Scientist: A tryptophan on a helix marks this site, with acidic residues on one side and a hydrophobic patch nearby. The target is a polymerase beta nucleotidyltransferase domain-containing protein from Candidatus Taylorbacteria, and the binder is an antibody Fv, numbered sequentially along each chain.

The target sequence is: MMNFGLSEENTQTILETIRPYKEIEQAVIFGSRAMGNFKPTSDIDIALKGNISQTVINKIWGFLNDEAPRFPYKVDVLDYNAISNAELRKYIDTYGKVFFDRAKH

The starting antibody is: VH: EVKLVESGGGLVQPGGSRKLSCAASGFTFSDYGMAWVRQAPGKGPEWVAFITRKGVKKYYADTVTGRFTISRENAKNTLYLEMSSLRSEDTAMYYCARSIREGRSKGIFAYWGQGTSVTVSS VL: DVVMTQTPLSLPVSLGDQASISCRSSQSLLSFIGTNYLHWYLQKPGQSPKLLIYKGSNRFSGVPDRFSGSGSGTDFTLKISRVEAEDLGVYFCSQSRSWGVTFGGGTKLEIK

A model of the two together, with the target as the first chain:
Amino acid sequence: MMNFGLSEENTQTILETIRPYKEIEQAVIFGSRAMGNFKPTSDIDIALKGNISQTVINKIWGFLNDEAPRFPYKVDVLDYNAISNAELRKYIDTYGKVFFDRAKH
Amino acid sequence: EVKLVESGGGLVQPGGSRKLSCAASGFTFSDYGMAWVRQAPGKGPEWVAFITRKGVKKYYADTVTGRFTISRENAKNTLYLEMSSLRSEDTAMYYCARSIREGRSKGIFAYWGQGTSVTVSS
Amino acid sequence: DVVMTQTPLSLPVSLGDQASISCRSSQSLLSFIGTNYLHWYLQKPGQSPKLLIYKGSNRFSGVPDRFSGSGSGTDFTLKISRVEAEDLGVYFCSQSRSWGVTFGGGTKLEIK
């Protein structure tokens, strides 16, 4: 199990924000936190997999960045299927780490 | 038309306190993050504080942490900056600024008021 | 803190000239997803700053297309293709990549 430099409370904040949206099948962390070369203030980069509306992406992004209490991180939230940059998609496929999977208990 | 009007500046003694206000109009105030940015004479701007649209999160520059408090009253379309333990280096024009949009646009200041001057001098 | 260095400090021009202003940051402003958190402002005499360019190359609403931003990472450039009188003033870059926002010291665009 990887904690990506996040406390249990911060990890649960992310998971509890994502979990209510049933259309989200997986969440993949990528970037410096997945690579292990992060700083305490590094961004949290998340790709969401599923048939996800832009409205849901915006709600998750807004809550984590603007509203979540005691959650100080900048978060980038992407719809994996809407990524137009092929290099970024390949990077996520190769080095991304799944940290939420609705199919698992 | 987006309009931001600061008030509450003036001359203050070192160690003193001052509360600035910014009246906002021409947009839905509660949809936007807000900032205070100051500018000393002849220098570049210095970001002071930022508050998210609902006021849940507040951020401060290291130079003012523990001495300044940002707050907002969304029902009154008003942003505040409470300043205490003022020093001569706090002398500046203080601007109220609106973020370009909610969320990821933190730190991008699309609209600025005309400023209110704070002078810290004995 | 991220230090923002602008060059030149003063840029004398004739109206109609092209102008180019450089901004360098002490740390990369490029996020992993390819966003450059570098922004440009113009402060005309006696006025507050106004946003021109955000996220490296995006013109803010109402900004003429003679303004363009370029660069990535640590080195950024603001270009004005044909300087007009209303373009005179002090230009500031800023970064919002790190925790705290910081601004450059300014470049004064003025008539020769």

Colleague: Every structure here comes from a model, and every effect on binding is predicted, not measured. At the start, the second heavy-chain binding loop, CDR-H2, meets target Asp66 and Glu67, while heavy-chain Arg104 in CDR-H3 lies against that tryptophan, target Trp61. Light-chain Phe32 and Ile33 cover the patch around target Phe30.

Scientist: The first design changes heavy-chain glutamate 102 to glutamine, light-chain tyrosine 37 to tryptophan and light-chain arginine 97 to glycine. The glutamate has no stable contact, the tyrosine grazes target Asp76, and the arginine forms a salt bridge with target Asp43. Could these replacements boost predicted affinity?

Colleague: No, they are expected to reduce it, and the antibody has no reliable placement. Losing the salt bridge may contribute, but the three effects cannot be separated.

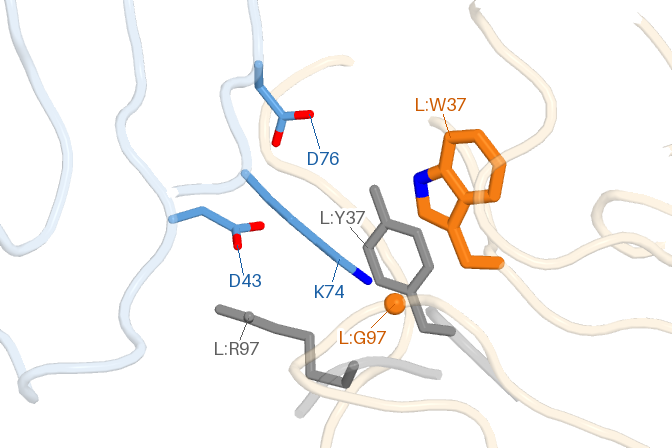
Light-chain arginine 97 to glycine and tyrosine 37 to tryptophan, with old side chains gray, new ones orange, and target Asp43, Lys74 and Asp76 blue. The close-ups each come from a single predicted structure, whose polar contacts are dashed; the text counts only contacts that most of the models share.

Scientist: In CDR-H3, take heavy-chain serine 99 to glutamate and glycine 103 to leucine. The serine has no lasting contact, and the glycine just brushes target Trp61 and Asp66. Does the pair favour binding or disfavour it?

Colleague: The prediction favours it, so this becomes the parent sequence, on which further replacements are made. Heavy-chain Leu103 rests against target Ile57 and Trp61. Light-chain Ile33 gains target Leu88, while heavy-chain Arg104 leaves the tryptophan. Covering hydrophobic helix surface plausibly helps, though the glutamate may share the credit.

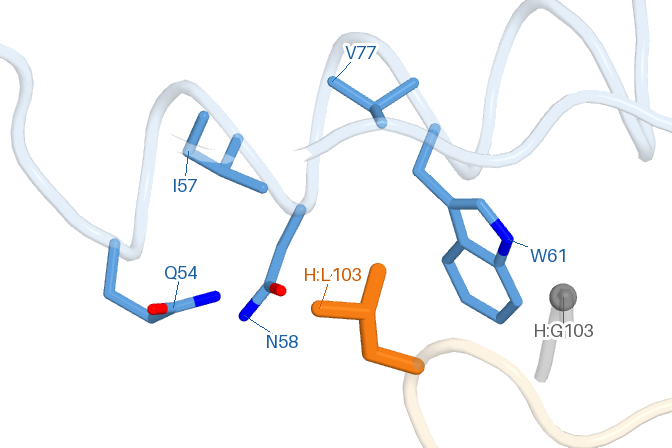
Heavy-chain glycine 103 to leucine near target Ile57, Asn58 and Trp61, with the old binder laid onto the new pose.

Scientist: Heavy-chain Arg53 forms salt bridges with target Asp66 and Glu67. I wonder how changing arginine 53 to leucine affects recognition.

Colleague: Predicted recognition looks essentially the same, and the parent sequence stays. Leucine lies against target Asp66, perhaps making up for the lost charge pairing.

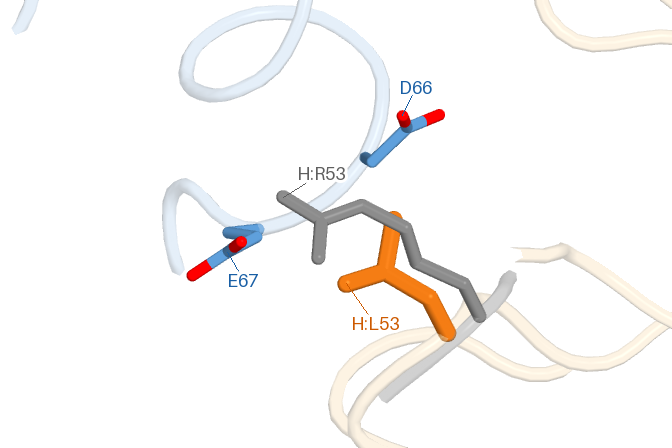
Heavy-chain arginine 53 to leucine beside target Asp66 and Glu67.

Scientist: Heavy-chain Arg104 now hydrogen-bonds to the backbone of target Val77. Could arginine 104 to proline boost modelled binding?

Colleague: No, predicted binding drops sharply, and no dependable pose emerges. Proline cannot donate that hydrogen bond, and its ring may distort the loop.

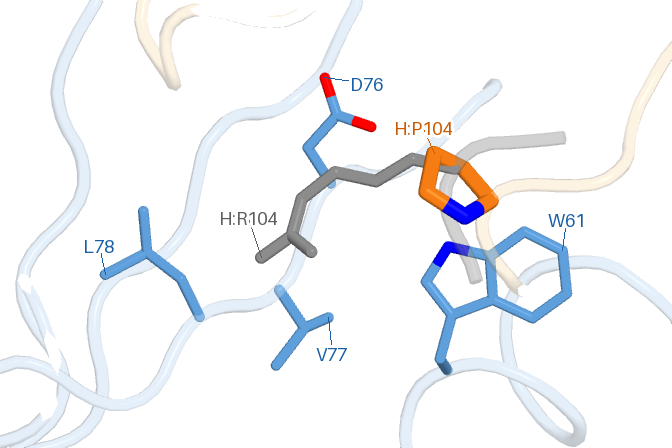
Heavy-chain arginine 104 to proline near target Trp61, Asp76, Val77 and Leu78.

Scientist: Starting from that same backbone contact, does heavy-chain arginine 104 to tyrosine favour binding or disfavour it?

Colleague: It favours predicted binding and joins the parent sequence. Tyrosine keeps the bond and nestles against target Trp61, Asp76, Val77 and Leu78, although light-chain Ile33 loses target Leu88. An aromatic ring with a polar tip seems to suit this partly hydrophobic surface.

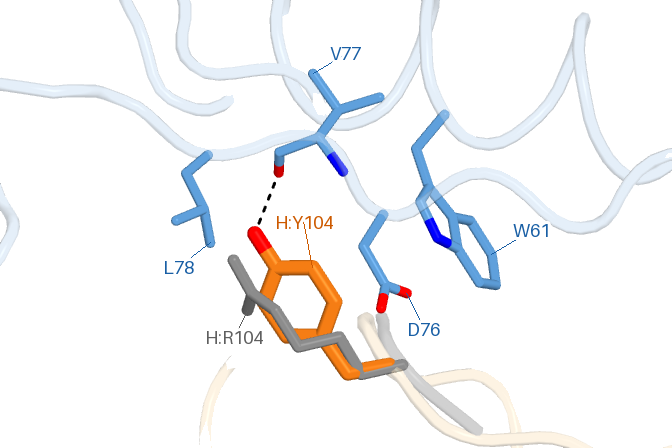
Heavy-chain arginine 104 to tyrosine near target Trp61, Asp76, Val77 and Leu78.

Scientist: Help me understand heavy-chain lysine 106 to histidine together with light-chain tryptophan 99 to asparagine. The lysine skims target Lys74, and the tryptophan has no consistent contact in this parent sequence.

Colleague: Modelled recognition suffers, so neither is kept. The histidine meets target Trp61 and hydrogen-bonds to target Asp66, while the asparagine finds no regular partner. Those added contacts do not explain the decline.

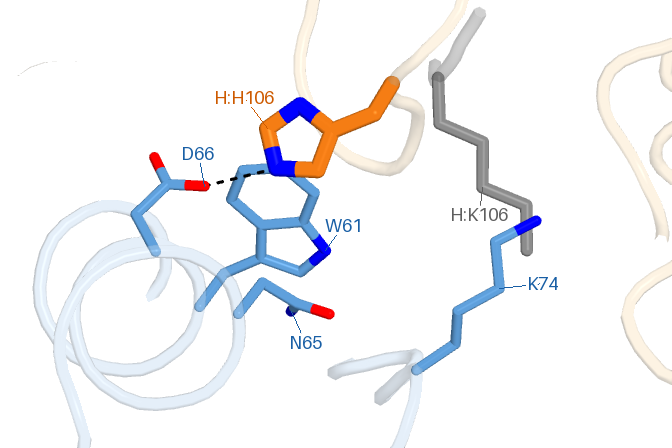
Heavy-chain lysine 106 to histidine among target Trp61, Asn65, Asp66 and Lys74.

Scientist: Heavy-chain Ile100 makes no lasting contact with the target. Could isoleucine 100 to leucine boost predicted affinity?

Colleague: No, it lowers the computed affinity here. Leucine makes no lasting contact either, so the interface offers no clear reason.

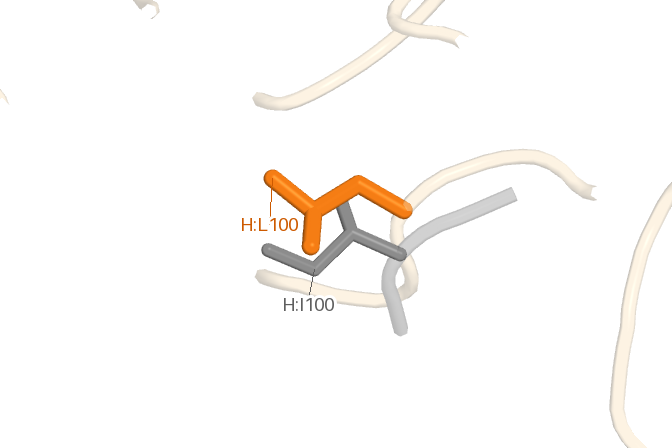
Heavy-chain isoleucine 100 to leucine, with no target residue close enough to draw.

Scientist: Heavy-chain Glu102 only grazes target Trp61. Does glutamate 102 to proline favour binding or disfavour it?

Colleague: The prediction strongly disfavours it. Proline grazes the same residue, and heavy-chain Arg53 gains packing against target Asp66. The contacts leave the loss unexplained, though proline might constrain the loop awkwardly in this setting.

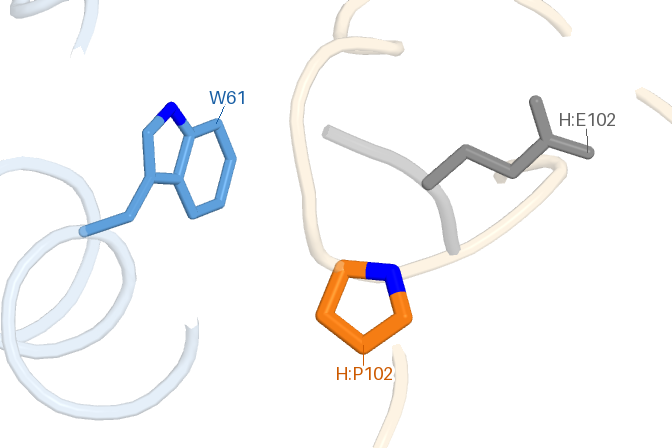
Heavy-chain glutamate 102 to proline near target Trp61, with the old binder laid onto the new pose.

Scientist: Heavy-chain Tyr104 touches target Trp61 and Asp76 through Leu78, bonding to the Val77 backbone. What does tyrosine 104 to phenylalanine do to recognition?

Colleague: Predicted recognition suffers greatly. Phenylalanine still meets target Asp76 through Leu78, but loses both the hydrogen bond and the tryptophan. Only a hydroxyl is removed, which suggests that it helps hold the ring in place.

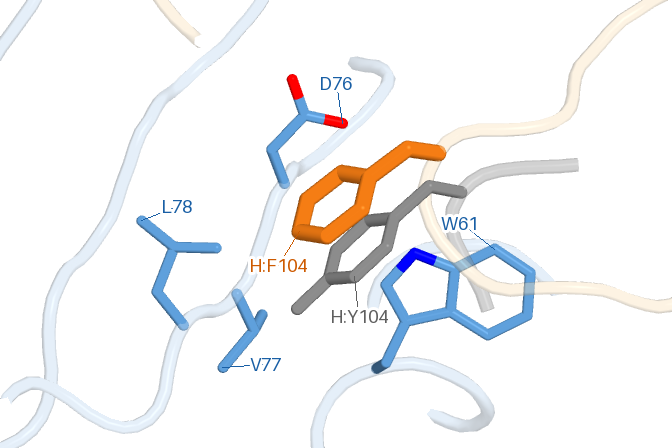
Heavy-chain tyrosine 104 to phenylalanine near target Trp61, Asp76, Val77 and Leu78.

Scientist: In CDR-L1, light-chain Phe32 covers target Phe30, Gly31 and Tyr91, while light-chain Tyr37 brushes target Lys74 and Asp76. Could phenylalanine 32 to proline with tyrosine 37 to histidine boost modelled binding?

Colleague: No, the pair is predicted to weaken it. Proline keeps target Phe30 and Gly31 but trades Tyr91 for Asp45, and histidine has no stable contact. Less aromatic coverage of the patch may be the cost, though either replacement could be responsible.

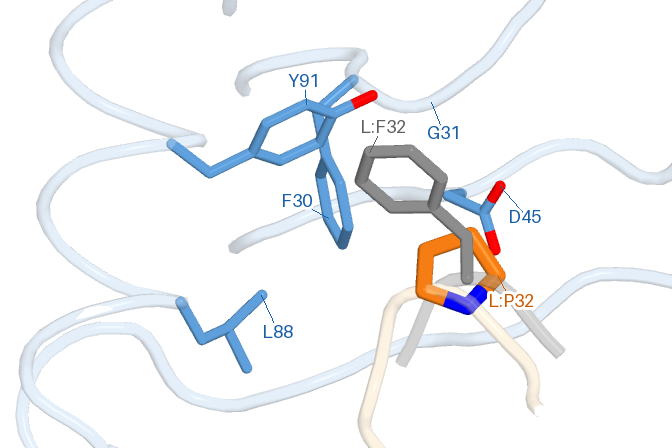
Light-chain phenylalanine 32 to proline among target Phe30, Gly31, Asp45, Leu88 and Tyr91.

Scientist: Does heavy-chain glutamate 102 to glutamine, on its own, favour binding or disfavour it? The glutamate only just reaches target Trp61.

Colleague: It disfavours computed binding. Glutamine makes the same faint contact, so the cause is unclear.

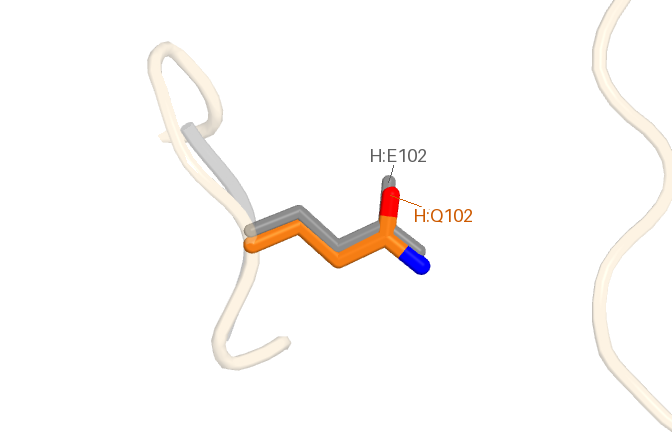
Heavy-chain glutamate 102 to glutamine, with no target residue close enough to draw.

Scientist: I wonder about heavy-chain lysine 106 to histidine with light-chain phenylalanine 60 to tyrosine. The lysine skims target Lys74, and the phenylalanine, in CDR-L2, has no regular target partner.

Colleague: Recognition is expected to suffer. Both positions keep their contact patterns, and heavy-chain Lys57 gains packing against target Ala68, none of which explains the loss. Both designs carrying this histidine decline, but neither isolates it.

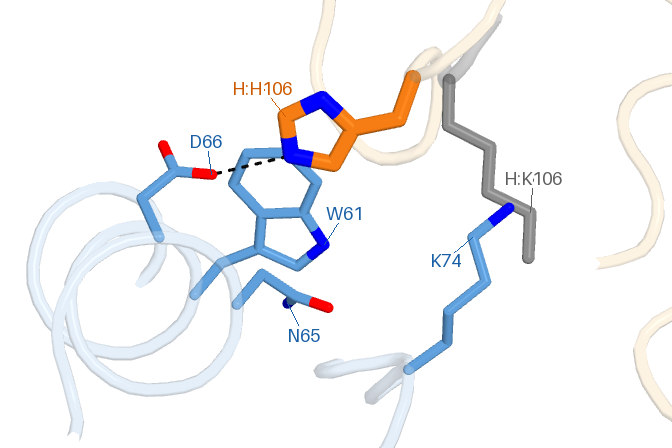
Heavy-chain lysine 106 to histidine near target Trp61, Asn65, Asp66 and Lys74.

Scientist: Heavy-chain Thr52 sits against target Asp66 and hydrogen-bonds to its backbone. Could threonine 52 to arginine boost computed affinity?

Colleague: No, it cuts predicted affinity severely, leaving no trustworthy pose. A positive charge looks attractive beside an aspartate, but arginine is probably too long for this close backbone contact.

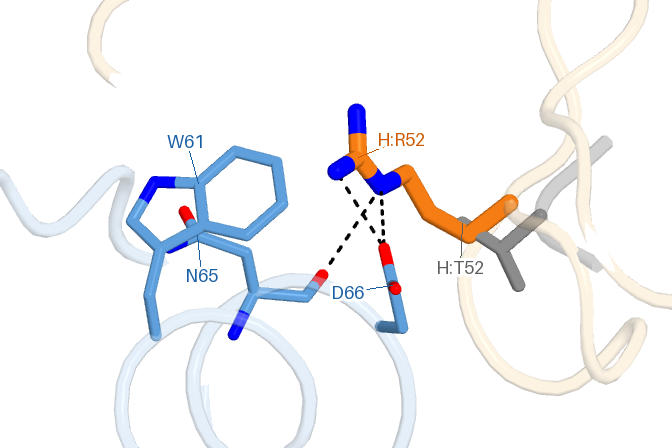
Heavy-chain threonine 52 to arginine near target Trp61, Asn65 and Asp66.

Scientist: Now take heavy-chain glutamate 102 to proline with light-chain phenylalanine 60 to tyrosine and tryptophan 99 to asparagine. The glutamate grazes target Trp61, and the others lack stable contacts. Does the combination favour binding or disfavour it?

Colleague: The prediction favours it, and all three enter the parent sequence. Proline brushes target Asp66, while the light-chain pair still lacks stable contacts. Heavy-chain Tyr104 shifts its packing and hydrogen bond from target Val77 to Asn58, on the helix. That rearrangement may help. Since the proline alone does much worse, its effect appears to depend on its companions.

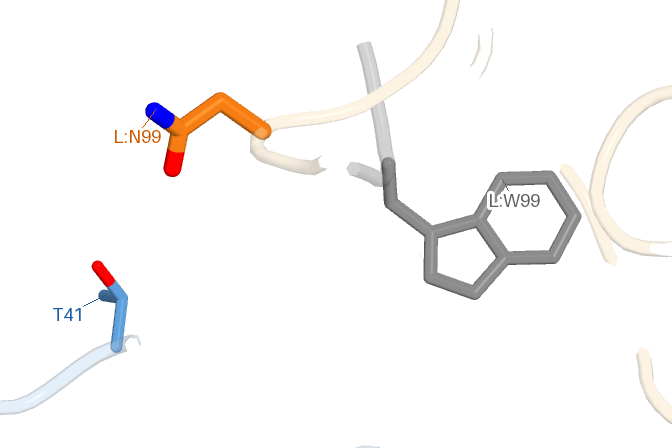
Light-chain tryptophan 99 to asparagine near target Thr41.

Scientist: How does recognition respond to heavy-chain leucine 103 to glutamate plus light-chain asparagine 99 to isoleucine? The leucine lies against target Asn58 and Trp61, and the asparagine has no lasting contact.

Colleague: Predicted recognition suffers badly. Glutamate loses the leucine's contacts, isoleucine merely grazes target Pro72, and heavy-chain Tyr104 loses its bond to target Asn58. A charged group probably suits the tryptophan's surface poorly, though the isoleucine may contribute too.

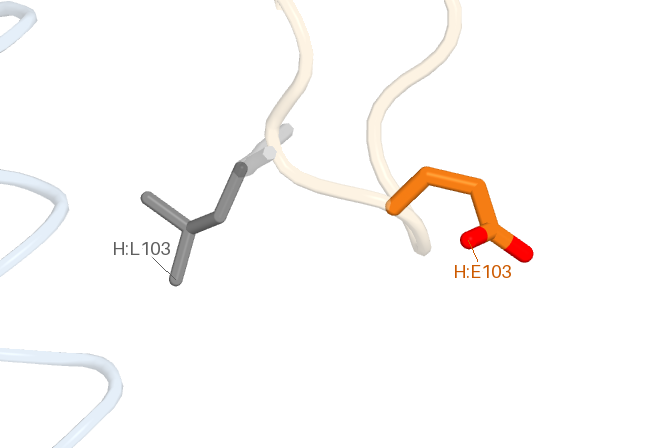
Heavy-chain leucine 103 to glutamate, with the old binder laid onto the new pose and no target residue close enough to draw.

Scientist: Heavy-chain Thr52 bonds to the target Asp66 backbone, and heavy-chain Tyr104 engages target Asn58 and Trp61. Could threonine 52 to leucine with tyrosine 104 to histidine boost predicted binding?

Colleague: No, modelled binding falls steeply, and the pose becomes uncertain. Leucine lacks a hydroxyl and histidine has less reach than tyrosine, so two anchors may be disturbed at once.

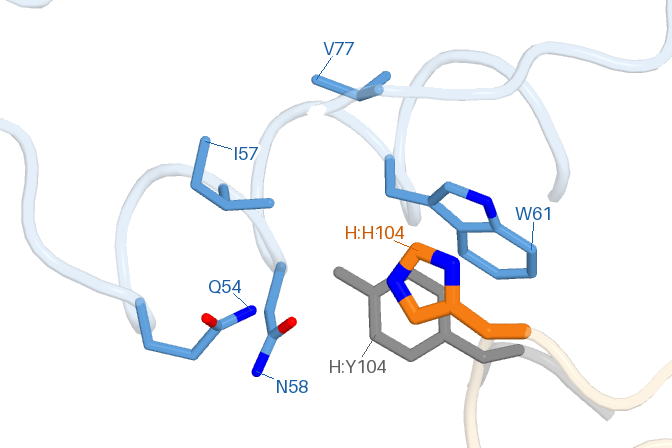
Heavy-chain tyrosine 104 to histidine near target Ile57, Asn58, Trp61 and Val77.

Scientist: Heavy-chain Arg53 still pairs with target Asp66 and Glu67. Does arginine 53 to aspartate favour binding or disfavour it?

Colleague: It strongly disfavours predicted binding, and no convincing placement remains. Neutral leucine is tolerated here in an earlier parent sequence, so repulsion between acids is a likelier cause than the lost salt bridges alone.

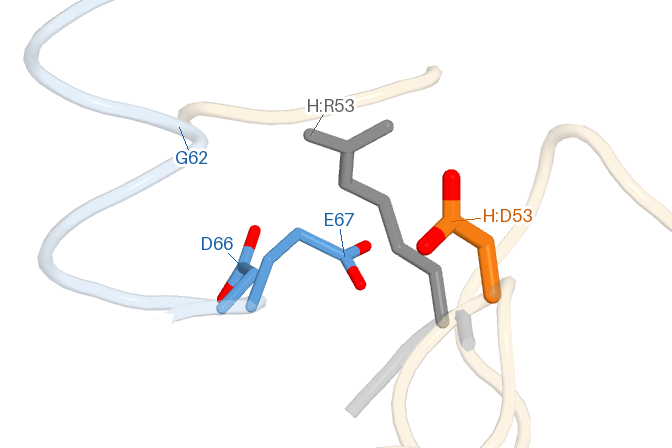
Heavy-chain arginine 53 to aspartate near target Gly62, Asp66 and Glu67.

Scientist: I wonder how heavy-chain isoleucine 100 to leucine affects recognition in the current parent sequence. The isoleucine still has no stable target contact.

Colleague: Modelled recognition improves, and the replacement is kept. Leucine has no stable contact to explain that. The same replacement does worse before heavy-chain Pro102 and its two light-chain companions arrive, so it may act through a loop shape that depends on its surroundings.

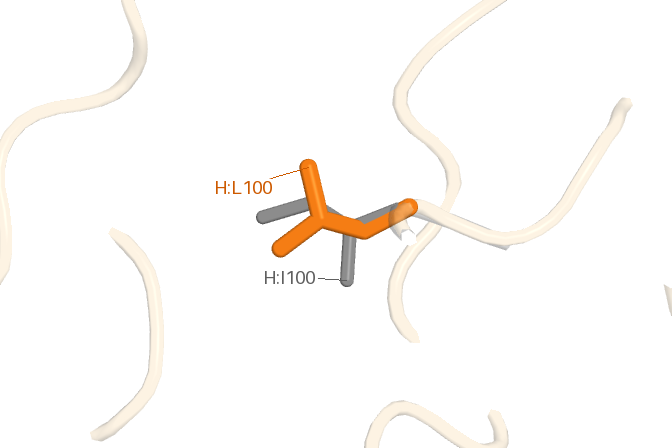
Heavy-chain isoleucine 100 to leucine, with no target residue near enough to show.

Scientist: Which design comes out best overall?

Colleague: That last one, which is predicted to bind far better than the start and has a confidently modelled interface. It carries heavy-chain Glu99, Leu100, Pro102, Leu103 and Tyr104, with light-chain Tyr60 and Asn99.

Its sequence is: VH: EVKLVESGGGLVQPGGSRKLSCAASGFTFSDYGMAWVRQAPGKGPEWVAFITRKGVKKYYADTVTGRFTISRENAKNTLYLEMSSLRSEDTAMYYCARELRPLYSKGIFAYWGQGTSVTVSS VL: DVVMTQTPLSLPVSLGDQASISCRSSQSLLSFIGTNYLHWYLQKPGQSPKLLIYKGSNRYSGVPDRFSGSGSGTDFTLKISRVEAEDLGVYFCSQSRSNGVTFGGGTKLEIK

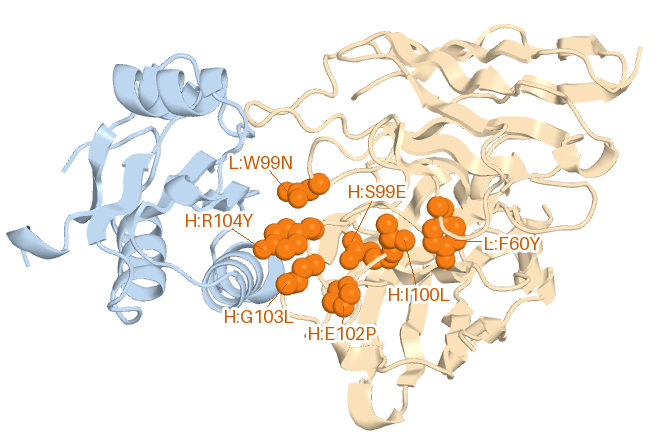
The whole final complex, with the target pale blue, the binder pale orange and side chains that differ from the start as orange spheres.

Scientist: So what does this target want from a binder?

Colleague: Around target Trp61 and Asn58, the predictions favour a hydrophobic side chain at heavy-chain 103 and tyrosine, hydroxyl included, at heavy-chain 104. At target Asp66 and Glu67, they favour small, hydrogen-bonding heavy-chain Thr52 amid the positive charges of heavy-chain Arg53, Lys54 and Lys106, with heavy-chain Lys57 bonding to nearby target backbone. Light-chain Phe32 and Ile33 supply hydrophobic cover around target Phe30, and light-chain Arg97 pairs with target Asp43.

At heavy-chain positions, the predictions argue against bulk at 52, an acid at 53 and probably at 103, and proline or phenylalanine at 104. Replacements at heavy-chain 100 and 102 hardly touch the target yet can go either way, so they are best judged within the sequence that will carry them.